User: What surface does this nanobody cover on its target, a beta-lactamase-inhibitor-like, PepSY-like protein from Chitinophagaceae?

Target: MKQSFLLLISLSLFVHTSFAQRIPESKVPASCVQAFHKLYPQVKNYFWEKEHQNFEANWKENGLDHSVAFSATGVFAGSEIDVPLSQIPPQIRDYAAKHHLDIKEASINEDAQHRKTYELDDAKGMAYIFDVQGKWIKTQKAD

Starting nanobody: QVQLVESGGGLVQPGRSLRLSCAASGYTFSLGSMAWYRQAPGKQRELVASIYLSGGTNYADSVKGRFTISRDNGKNTVYLQMNSLKPEDTAVYYCNVKFDNYWGQGTQVTVSS

Backbone model:
């Protein structure tokens, strides 16, 4: 009976390593591909990844990494732009300095309702989420 | 403080074009989602076009193929190119920073012979 709990912990760790799986566009639902081209008709060079039940298109634009995610039915699930920390509002950079965060990555996100947030990912694998006024919203495990 | 200033409205004949501009100050425009709305007399304000954080766009059905939203992040400006204007496009046009409830004062577009 005790071995089943250790296996579950190990299986959870292995599941974390599979979330960024590249897939060919032929294995992406047609609704996702159609939704992507409708929203981003200018993007010609991109690739898909599968994340749990979502499908994510990834591309570079103006030297920045962009992504957009859709449900299996092509419903917008969010988007992300990875940006230099210098493009994050000063109040959020001040928060990171005050809390001695070792920031590895920064991004600007839209959720499924197109609400904008800022994200700082630290070296400990934590994501710090802020609203557009620079107020901390939550801290969670980074993806 | 965030300020949005619309310009480029006017009186034009049907079938002509106008280009609206929305200049922003006090906000990092290149990193946000923007929209154009319009309000005709006696009607509710309606979404015309959106430009999203990463450059995606969406349009109301009534303007697809005629209107184009775009942005110049270096000038903190959003544009609405309006081609093939119809009398039904007559309205006050407002730009908006989505979900921040910042609105401009609007610019009048009148399409009339």
């Amino acid at each position: 009976m005790k071995q089943s709990f250790l296996l579950l912990i190990s299986l959870s760790l292995f599941v974390h390593t599979s979330f960024a799986q590249r897939i060919p566009e032929s294995k992406v639902p047609a609704s996702c591909v159609q939704a992507f081209h409708k929203l981003y008709p200018q993007v010609k060079n991109y690739f898909w990844e599968k994340e749990h039940q979502n499908f994510e298109a990834n591309w570079k634009e103006n030297g920045l990494d962009h992504s957009v995610a859709f449900s299996a039915t092509g419903v917008f699930a969010g988007s992300e732009i990875d940006v230099p920390l210098s493009q994050i509002p000063p109040q959020i950079r001040d928060y990171a300095a005050k809390h001695h965060l070792d920031i590895k990555e920064a991004s600007i996100n839209e959720d499924a309702q197109h609400r904008k947030t800022y994200e700082l990912d630290d070296a400990k694998g934590m994501a710090y989420i802020f609203d557009v006024q620079g107020k901390w919203i939550k801290t969670q495990k980074a993806d | 403080q965030v300020q949005l200033v619309e310009s480029g409205g006017g009186l034009v004949q049907p079938g002509r074009s106008l280009r609206l501009s929305c200049a922003a100050s006090g906000y990092t425009f290149s990193l946000g989602s923007m929209a154009w709305y319009r309000q005709a007399p006696g009607k509710q304000r309606e979404l015309v076009a959106s430009i999203y954080l990463s450059g995606g766009t969406n349009y109301a059905d009534s303007v697809k193929g005629r209107f184009t939203i775009s942005r110049d992040n270096g000038k903190n400006t959003v544009y609405l190119q309006m081609n093939s204007l119809k009398p039904e496009d007559t309205a006050v046009y407002y730009c908006n920073v989505k979900f921040d409830n910042y609105w401009g004062q609007g610019t009048q577009v009148t399409v009339s012979s």

Reply: It covers mostly strands, with neighboring helix and loop residues. Numbering runs sequentially along each chain, without an antibody scheme. In the binder's CDR1, Tyr27 and the Leu31 backbone hydrogen-bond to target Lys116, while Leu31 rests against target Gln87 and Ile108. In CDR2, Tyr52 meets target His114, and Leu53 lies on target Ile81, Ile108 and Glu110. In CDR3, Phe99 touches target His114 and Arg115, and Asp100 touches target Val132. All structures and binding effects here are computed, not measured.

User: Taking that as the working design, would the L53R/G56L variant hurt the binder's grip?

Reply: Yes, it is predicted to weaken binding greatly. In CDR2, a charged arginine replaces the leucine lying on target Ile81 and Ile108, and leucine replaces a glycine that only grazes target Leu39. The variant has no reliable modelled placement, and this round cannot separate the two changes.

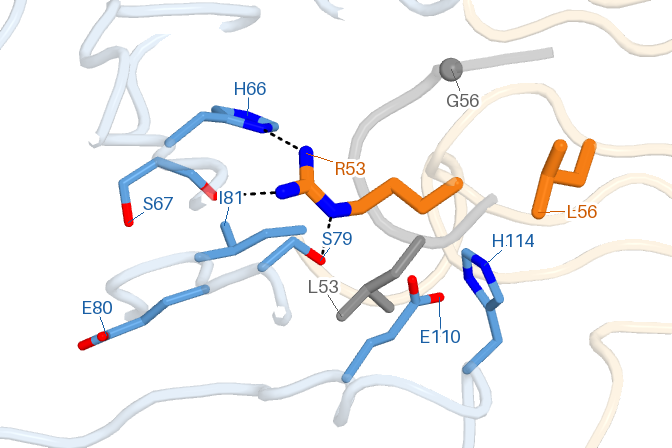
L53R/G56L is shown near target Ser79, Ile81, Glu110 and His114, with old side chains gray, new ones orange and target residues blue. Throughout, dashed lines are the polar contacts of just the one model drawn; some don't hold up in repeat predictions, and the text doesn't count them.

User: If D100F were the only difference from the working design, would binding remain the same?

Reply: No, predicted binding drops sharply. Binder Asp100 touches target Val132, which might seem a good partner for phenylalanine, but the variant's position is uncertain. The ring may be too bulky, or the acid may matter.

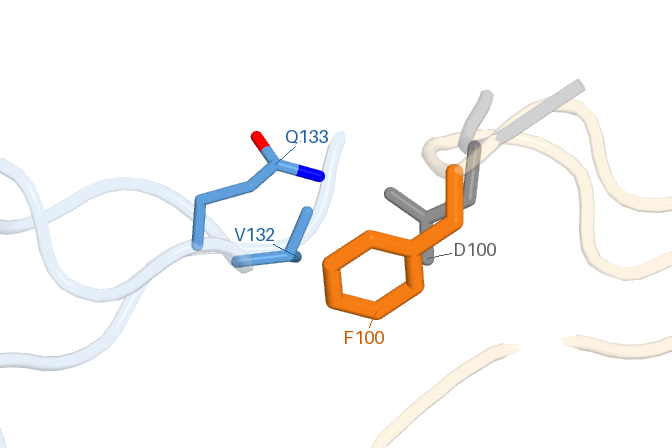
D100F is overlaid on the working design's pose beside target Val132 and Gln133.

User: True or false: the F99M variant would outperform the working design.

Reply: False, it is expected to underperform. Binder Phe99 lies against target His114 and Arg115, whose flat groups can pair well with an aromatic ring. Flexible methionine may offer a poorer surface, though its contacts are unresolved.

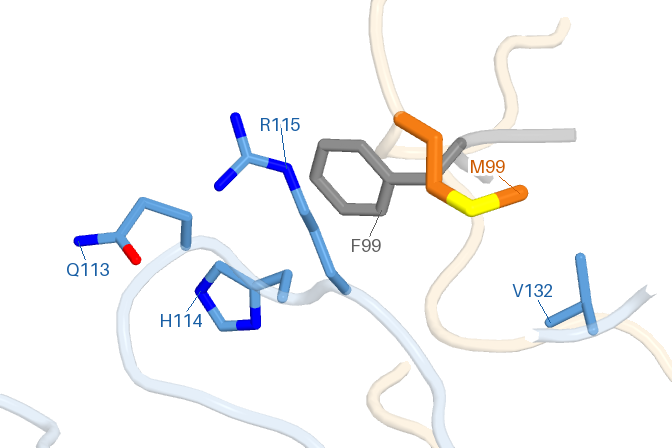
F99M is shown with target His114, Arg115 and Val132.

User: True or false: L53P/G56D makes the nanobody a weaker binder.

Reply: True, it becomes much weaker in the prediction. Proline constrains CDR2 and lacks leucine's reach toward target Ile81 and Ile108, while aspartate brings charge near target Leu39. Either could be costly, and there is no dependable structure to tell which.

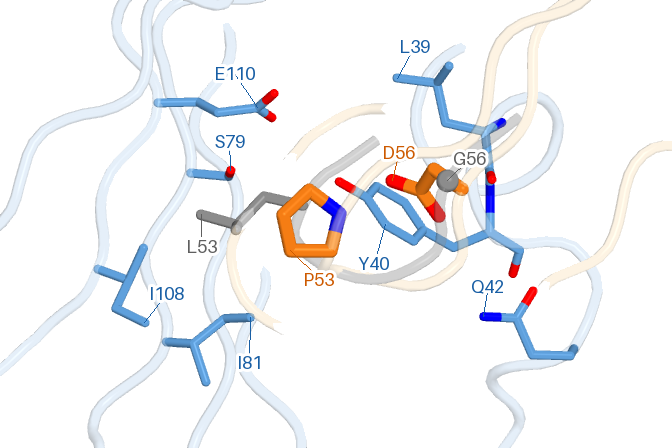
L53P/G56D is overlaid on the working design's pose near target Leu39, Ile81 and Ile108.

User: Should I expect G32T/S54E to leave binding intact, or change it?

Reply: Expect a large change for the worse. Binder Gly32 only brushes target Lys116, and binder Ser54 skims target Tyr40 and Ser79. Such light contacts do not explain the loss, and the variant cannot be placed reliably. The larger side chains may lack room.

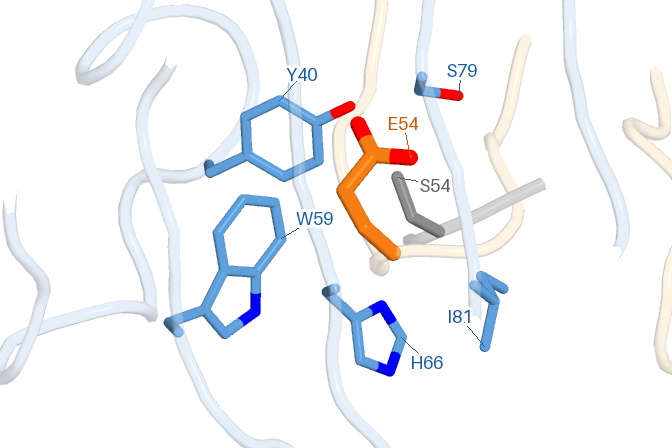
S54E is overlaid on the working design's pose near target Tyr40, Trp59 and Ser79.

User: Is binding impaired by G32W?

Reply: Yes, predicted binding is severely impaired. Gly32 in CDR1 hardly meets target Lys116, and where tryptophan would sit is unclear. Both variants replacing this glycine fare badly, so the loop may need its small size or backbone freedom.

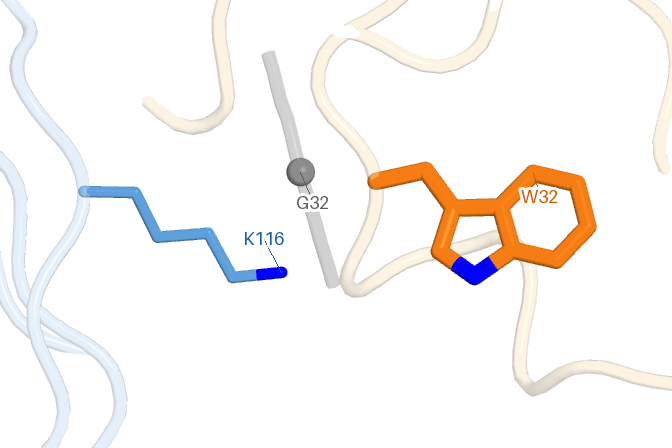
G32W is shown beside target Lys116.

User: Would the L31E/L53R variant hurt the binder's grip?

Reply: Yes, the modelled grip is far weaker. Both binder leucines lean on target Ile108, and both become charged. No trustworthy arrangement emerges, but burying charges against that nonpolar patch is probably expensive, since they must shed their surrounding water.

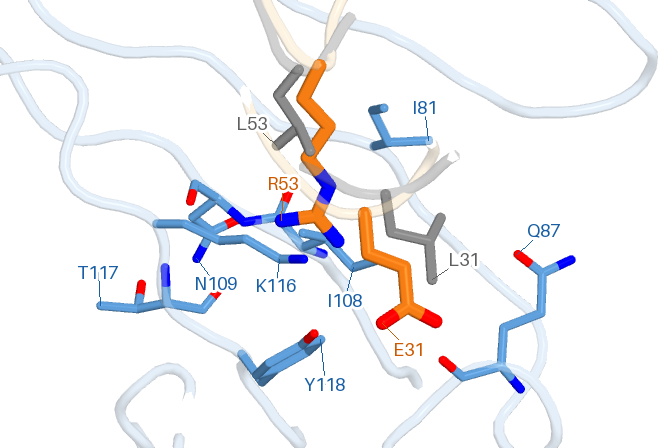
L31E/L53R is overlaid on the working design's pose near target Ile81, Gln87, Ile108 and Lys116.

User: With L53I/S54P as the only difference, would binding remain the same?

Reply: No, it is predicted to fall steeply. Isoleucine keeps binder position 53 nonpolar but branches nearer the backbone, which could spoil the fit against target Ile81 and Ile108. Proline next door could also distort CDR2. The new contacts are uncertain, and neither change is isolated.

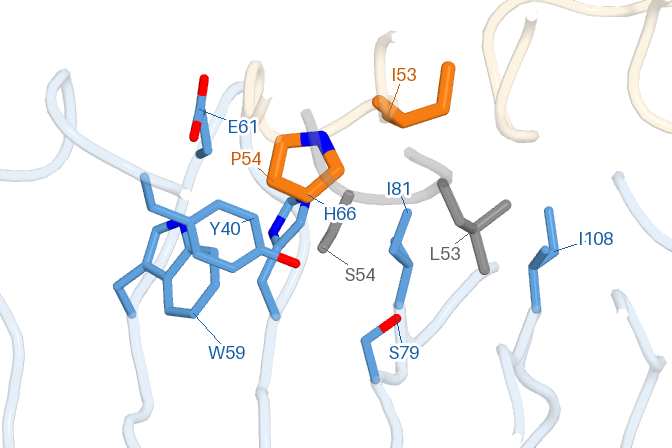
L53I/S54P is shown with target Tyr40, Ser79, Ile81 and Ile108.

User: True or false: Y52K/D100F would outperform the working design.

Reply: False, its computed binding is far poorer, with no settled pose. Binder Tyr52 gives up the ring that meets target His114, and binder Asp100 loses its acid beside target Val132. D100F is already very damaging alone, so the lysine's own effect is unknown.

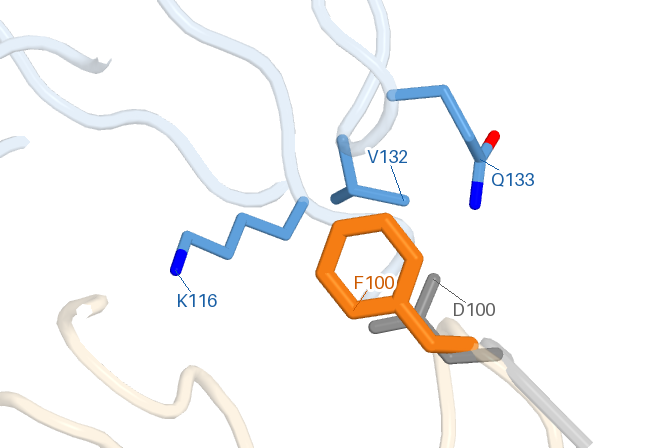
D100F is overlaid on the working design's pose near target Lys116, Val132 and Gln133.

User: True or false: L53F makes the nanobody a weaker binder.

Reply: True, it is predicted to be weaker. Binder Leu53 fits against target Ile81, Ile108 and Glu110, whereas phenylalanine cannot be positioned with confidence. Being hydrophobic is apparently not enough here, and a broad, rigid ring may be a poorer shape.

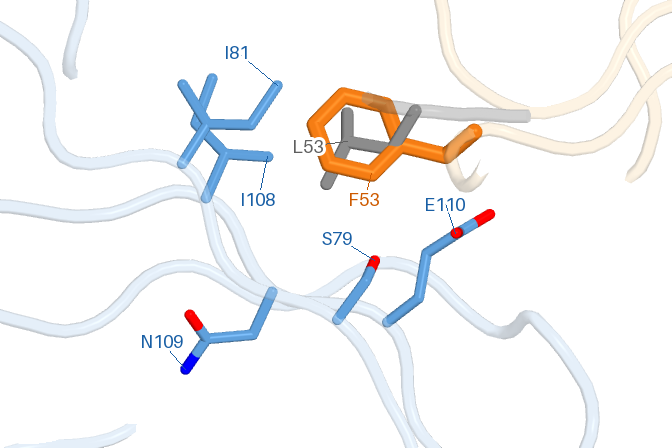
L53F is shown with target Ile81, Ile108 and Glu110.

User: Should I expect L53R alone to leave binding intact, or change it?

Reply: Expect it to become much worse. Target Glu110 might look like a partner for arginine, but no reliable structure supports that pairing. Losing leucine's fit against the target isoleucines is a likely cost. This change could by itself account for both earlier losses that include it.

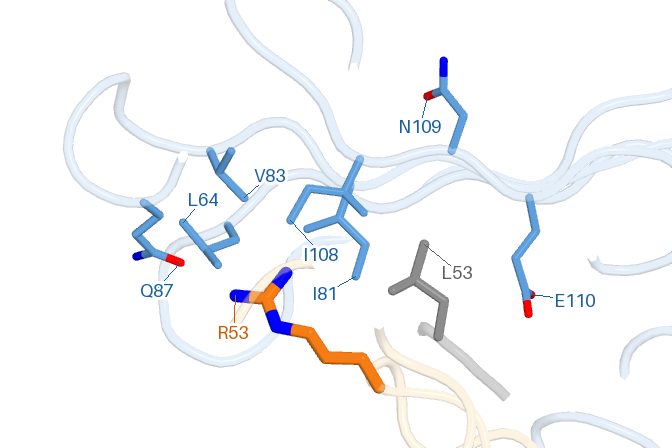
L53R is overlaid on the working design's pose near target Ile81, Ile108 and Glu110.

User: Is binding impaired by G56M?

Reply: Not at all; predicted binding is greatly enhanced. Where binder Gly56 only grazes target Leu39, methionine settles against target Leu39, Phe76 and His114. Its flexible, nonpolar chain probably covers surface that glycine leaves bare, outweighing the contact that binder Phe99 loses with target His114. G56M joins the working design.

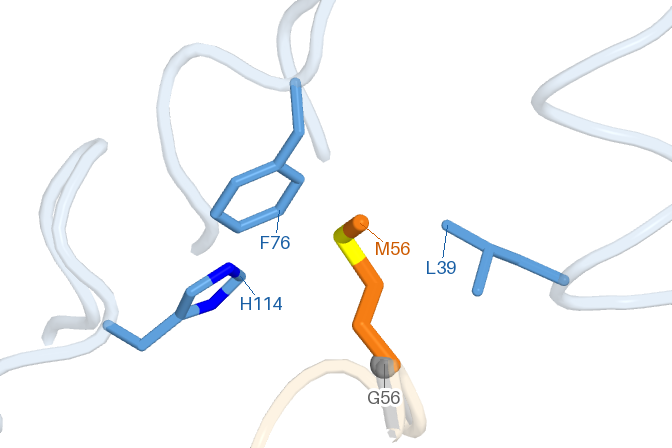
G56M is shown with target Leu39, Phe76 and His114, with the previous binder overlaid on the new pose.

User: Would adding L53V hurt the binder's grip?

Reply: Yes, it is predicted to weaken it greatly. In the working design, Leu53 touches target Ile81, Ile108 and Glu110, with a backbone hydrogen bond to the last. Valine's contacts are unresolved, but its shorter, beta-branched chain may not span that patch.

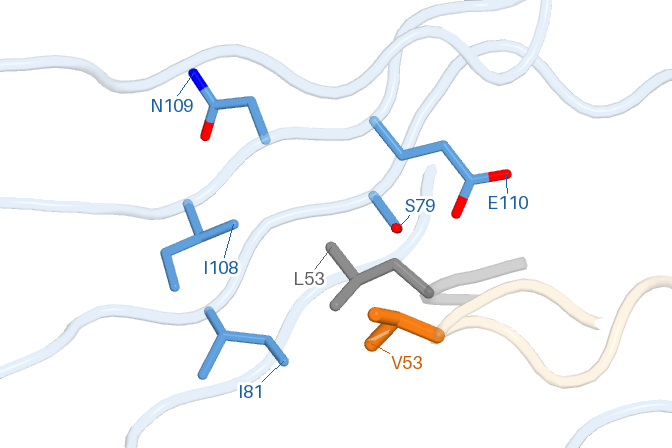
L53V is overlaid on the working design's pose near target Ile81, Ile108 and Glu110.

User: If F99W/D100E were the only difference from the working design, would binding remain the same?

Reply: No, predicted binding increases. With Met56 present, binder Phe99 lies against target Arg115, Lys116 and Val132, and binder Asp100 forms a salt bridge with that lysine. The new Trp99 meets target His114 and Arg115 and gains a backbone hydrogen bond to target Gln133. The new Glu100 keeps the salt bridge while also touching target Val132.

A larger ring and a longer acid plausibly extend CDR3's reach while preserving its chemistry, though neither can take sole credit. Both are carried forward.

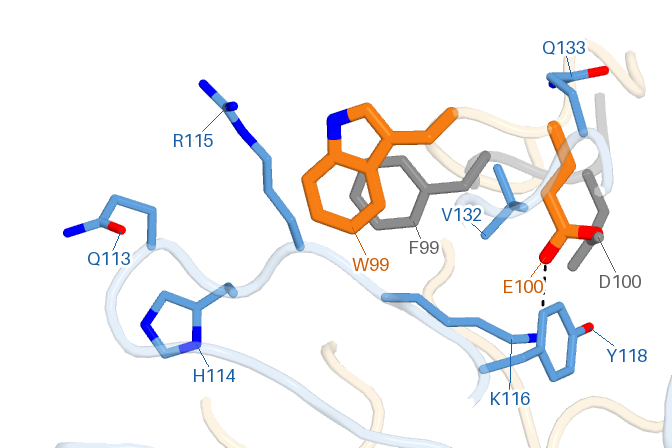
F99W/D100E is shown with target His114, Arg115, Lys116, Val132 and Gln133.

User: True or false: L31P/E100I would outperform the working design.

Reply: False, it is expected to underperform badly. Isoleucine cannot keep binder Glu100's salt bridge to target Lys116. Proline may disturb binder Leu31's backbone hydrogen bond to the same lysine, along with its packing against target Gln87 and Ile108. The variant has no clear placement, and either change could be responsible.

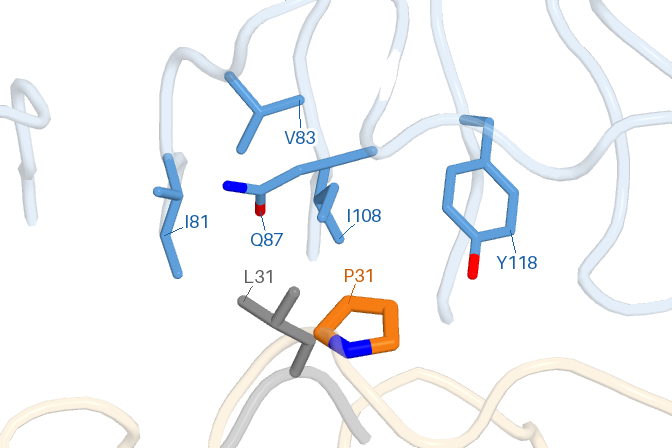
L31P is shown with target Ile81, Gln87 and Ile108.

User: True or false: F29L/L31F makes the nanobody a weaker binder.

Reply: False, it becomes stronger in the prediction. Binder Phe31 retains leucine's contacts with target Gln87 and Ile108 and the backbone hydrogen bond to target Lys116, and now also reaches target Leu64, Ile81 and Val83. Binder position 29 makes no lasting target contact before or after. Wider nonpolar packing is a plausible explanation, but F29L could contribute by reshaping CDR1. Both changes enter the working design.

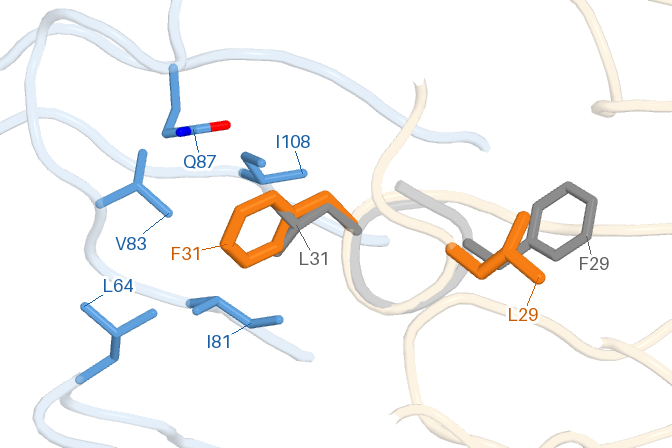
F29L/L31F is shown with target Leu64, Ile81, Val83, Gln87 and Ile108.

User: Should I expect L53A/E100D to leave binding intact, or change it?

Reply: Expect a steep decline. Alanine removes most of the binder side chain lying on target Ile81, Ile108, Asn109 and Glu110, while aspartate shortens the acid that meets target Lys116 and Val132. Aspartate forms the salt bridge in an earlier design, so L53A seems the likelier cause, although it is not isolated and the new contacts are uncertain.

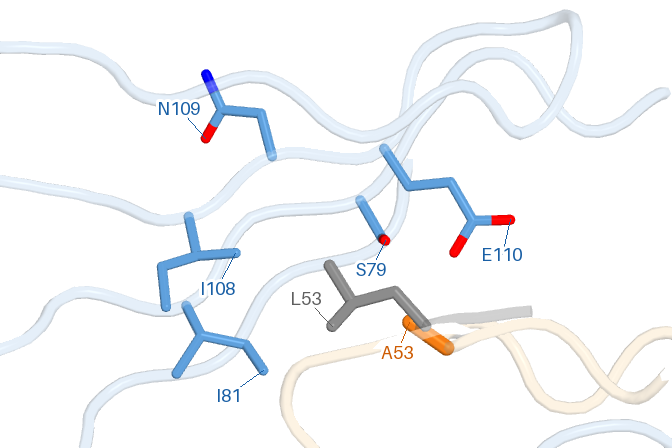
L53A is shown with target Ile81, Ile108, Asn109 and Glu110.

User: Which design comes out best, and what does this target want from a binder?

Reply: The best carries F29L/L31F/G56M/F99W/D100E. It is predicted to bind far better than the starting nanobody, with a confidently modelled interface.

Its sequence: QVQLVESGGGLVQPGRSLRLSCAASGYTLSFGSMAWYRQAPGKQRELVASIYLSGMTNYADSVKGRFTISRDNGKNTVYLQMNSLKPEDTAVYYCNVKWENYWGQGTQVTVSS

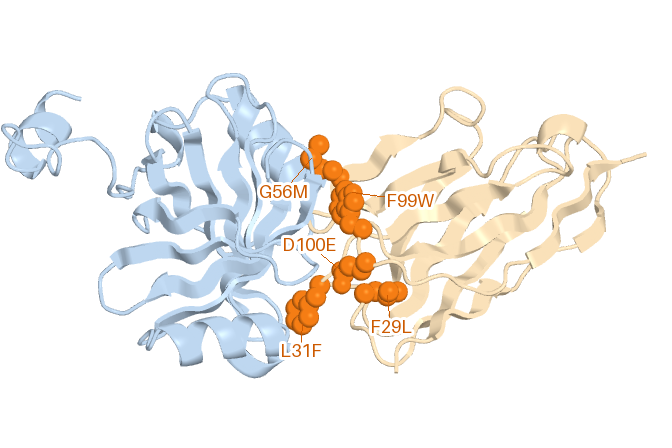
The whole final complex shows the target in pale blue and the binder in pale orange, with side chains that differ from the start as orange spheres.

The predictions favor well-fitted nonpolar side chains over the target patch around Ile81 and Ile108. That means phenylalanine at binder position 31, seen together with Leu29, and specifically leucine at 53, where valine, phenylalanine and arginine each lose on their own. Methionine at binder position 56, against target Leu39, Phe76 and His114, gives the clearest single gain.

In CDR3, they favor an aromatic ring at 99 against target His114 and Arg115, and an acid at 100 paired with target Lys116, with tryptophan and glutamate the best combination tried. Binder Tyr27 and the Phe31 backbone also hydrogen-bond to that lysine. Binder Tyr52 rests on target His114, while binder Ser54 hydrogen-bonds with target Tyr40 and Glu110 and touches target Phe76.

The predictions argue against charge or a different shape at binder position 53, bulk at 32, and giving up the ring at 99 or the acid at 100. Prolines in the contact loops also look risky, though they appear only alongside other changes.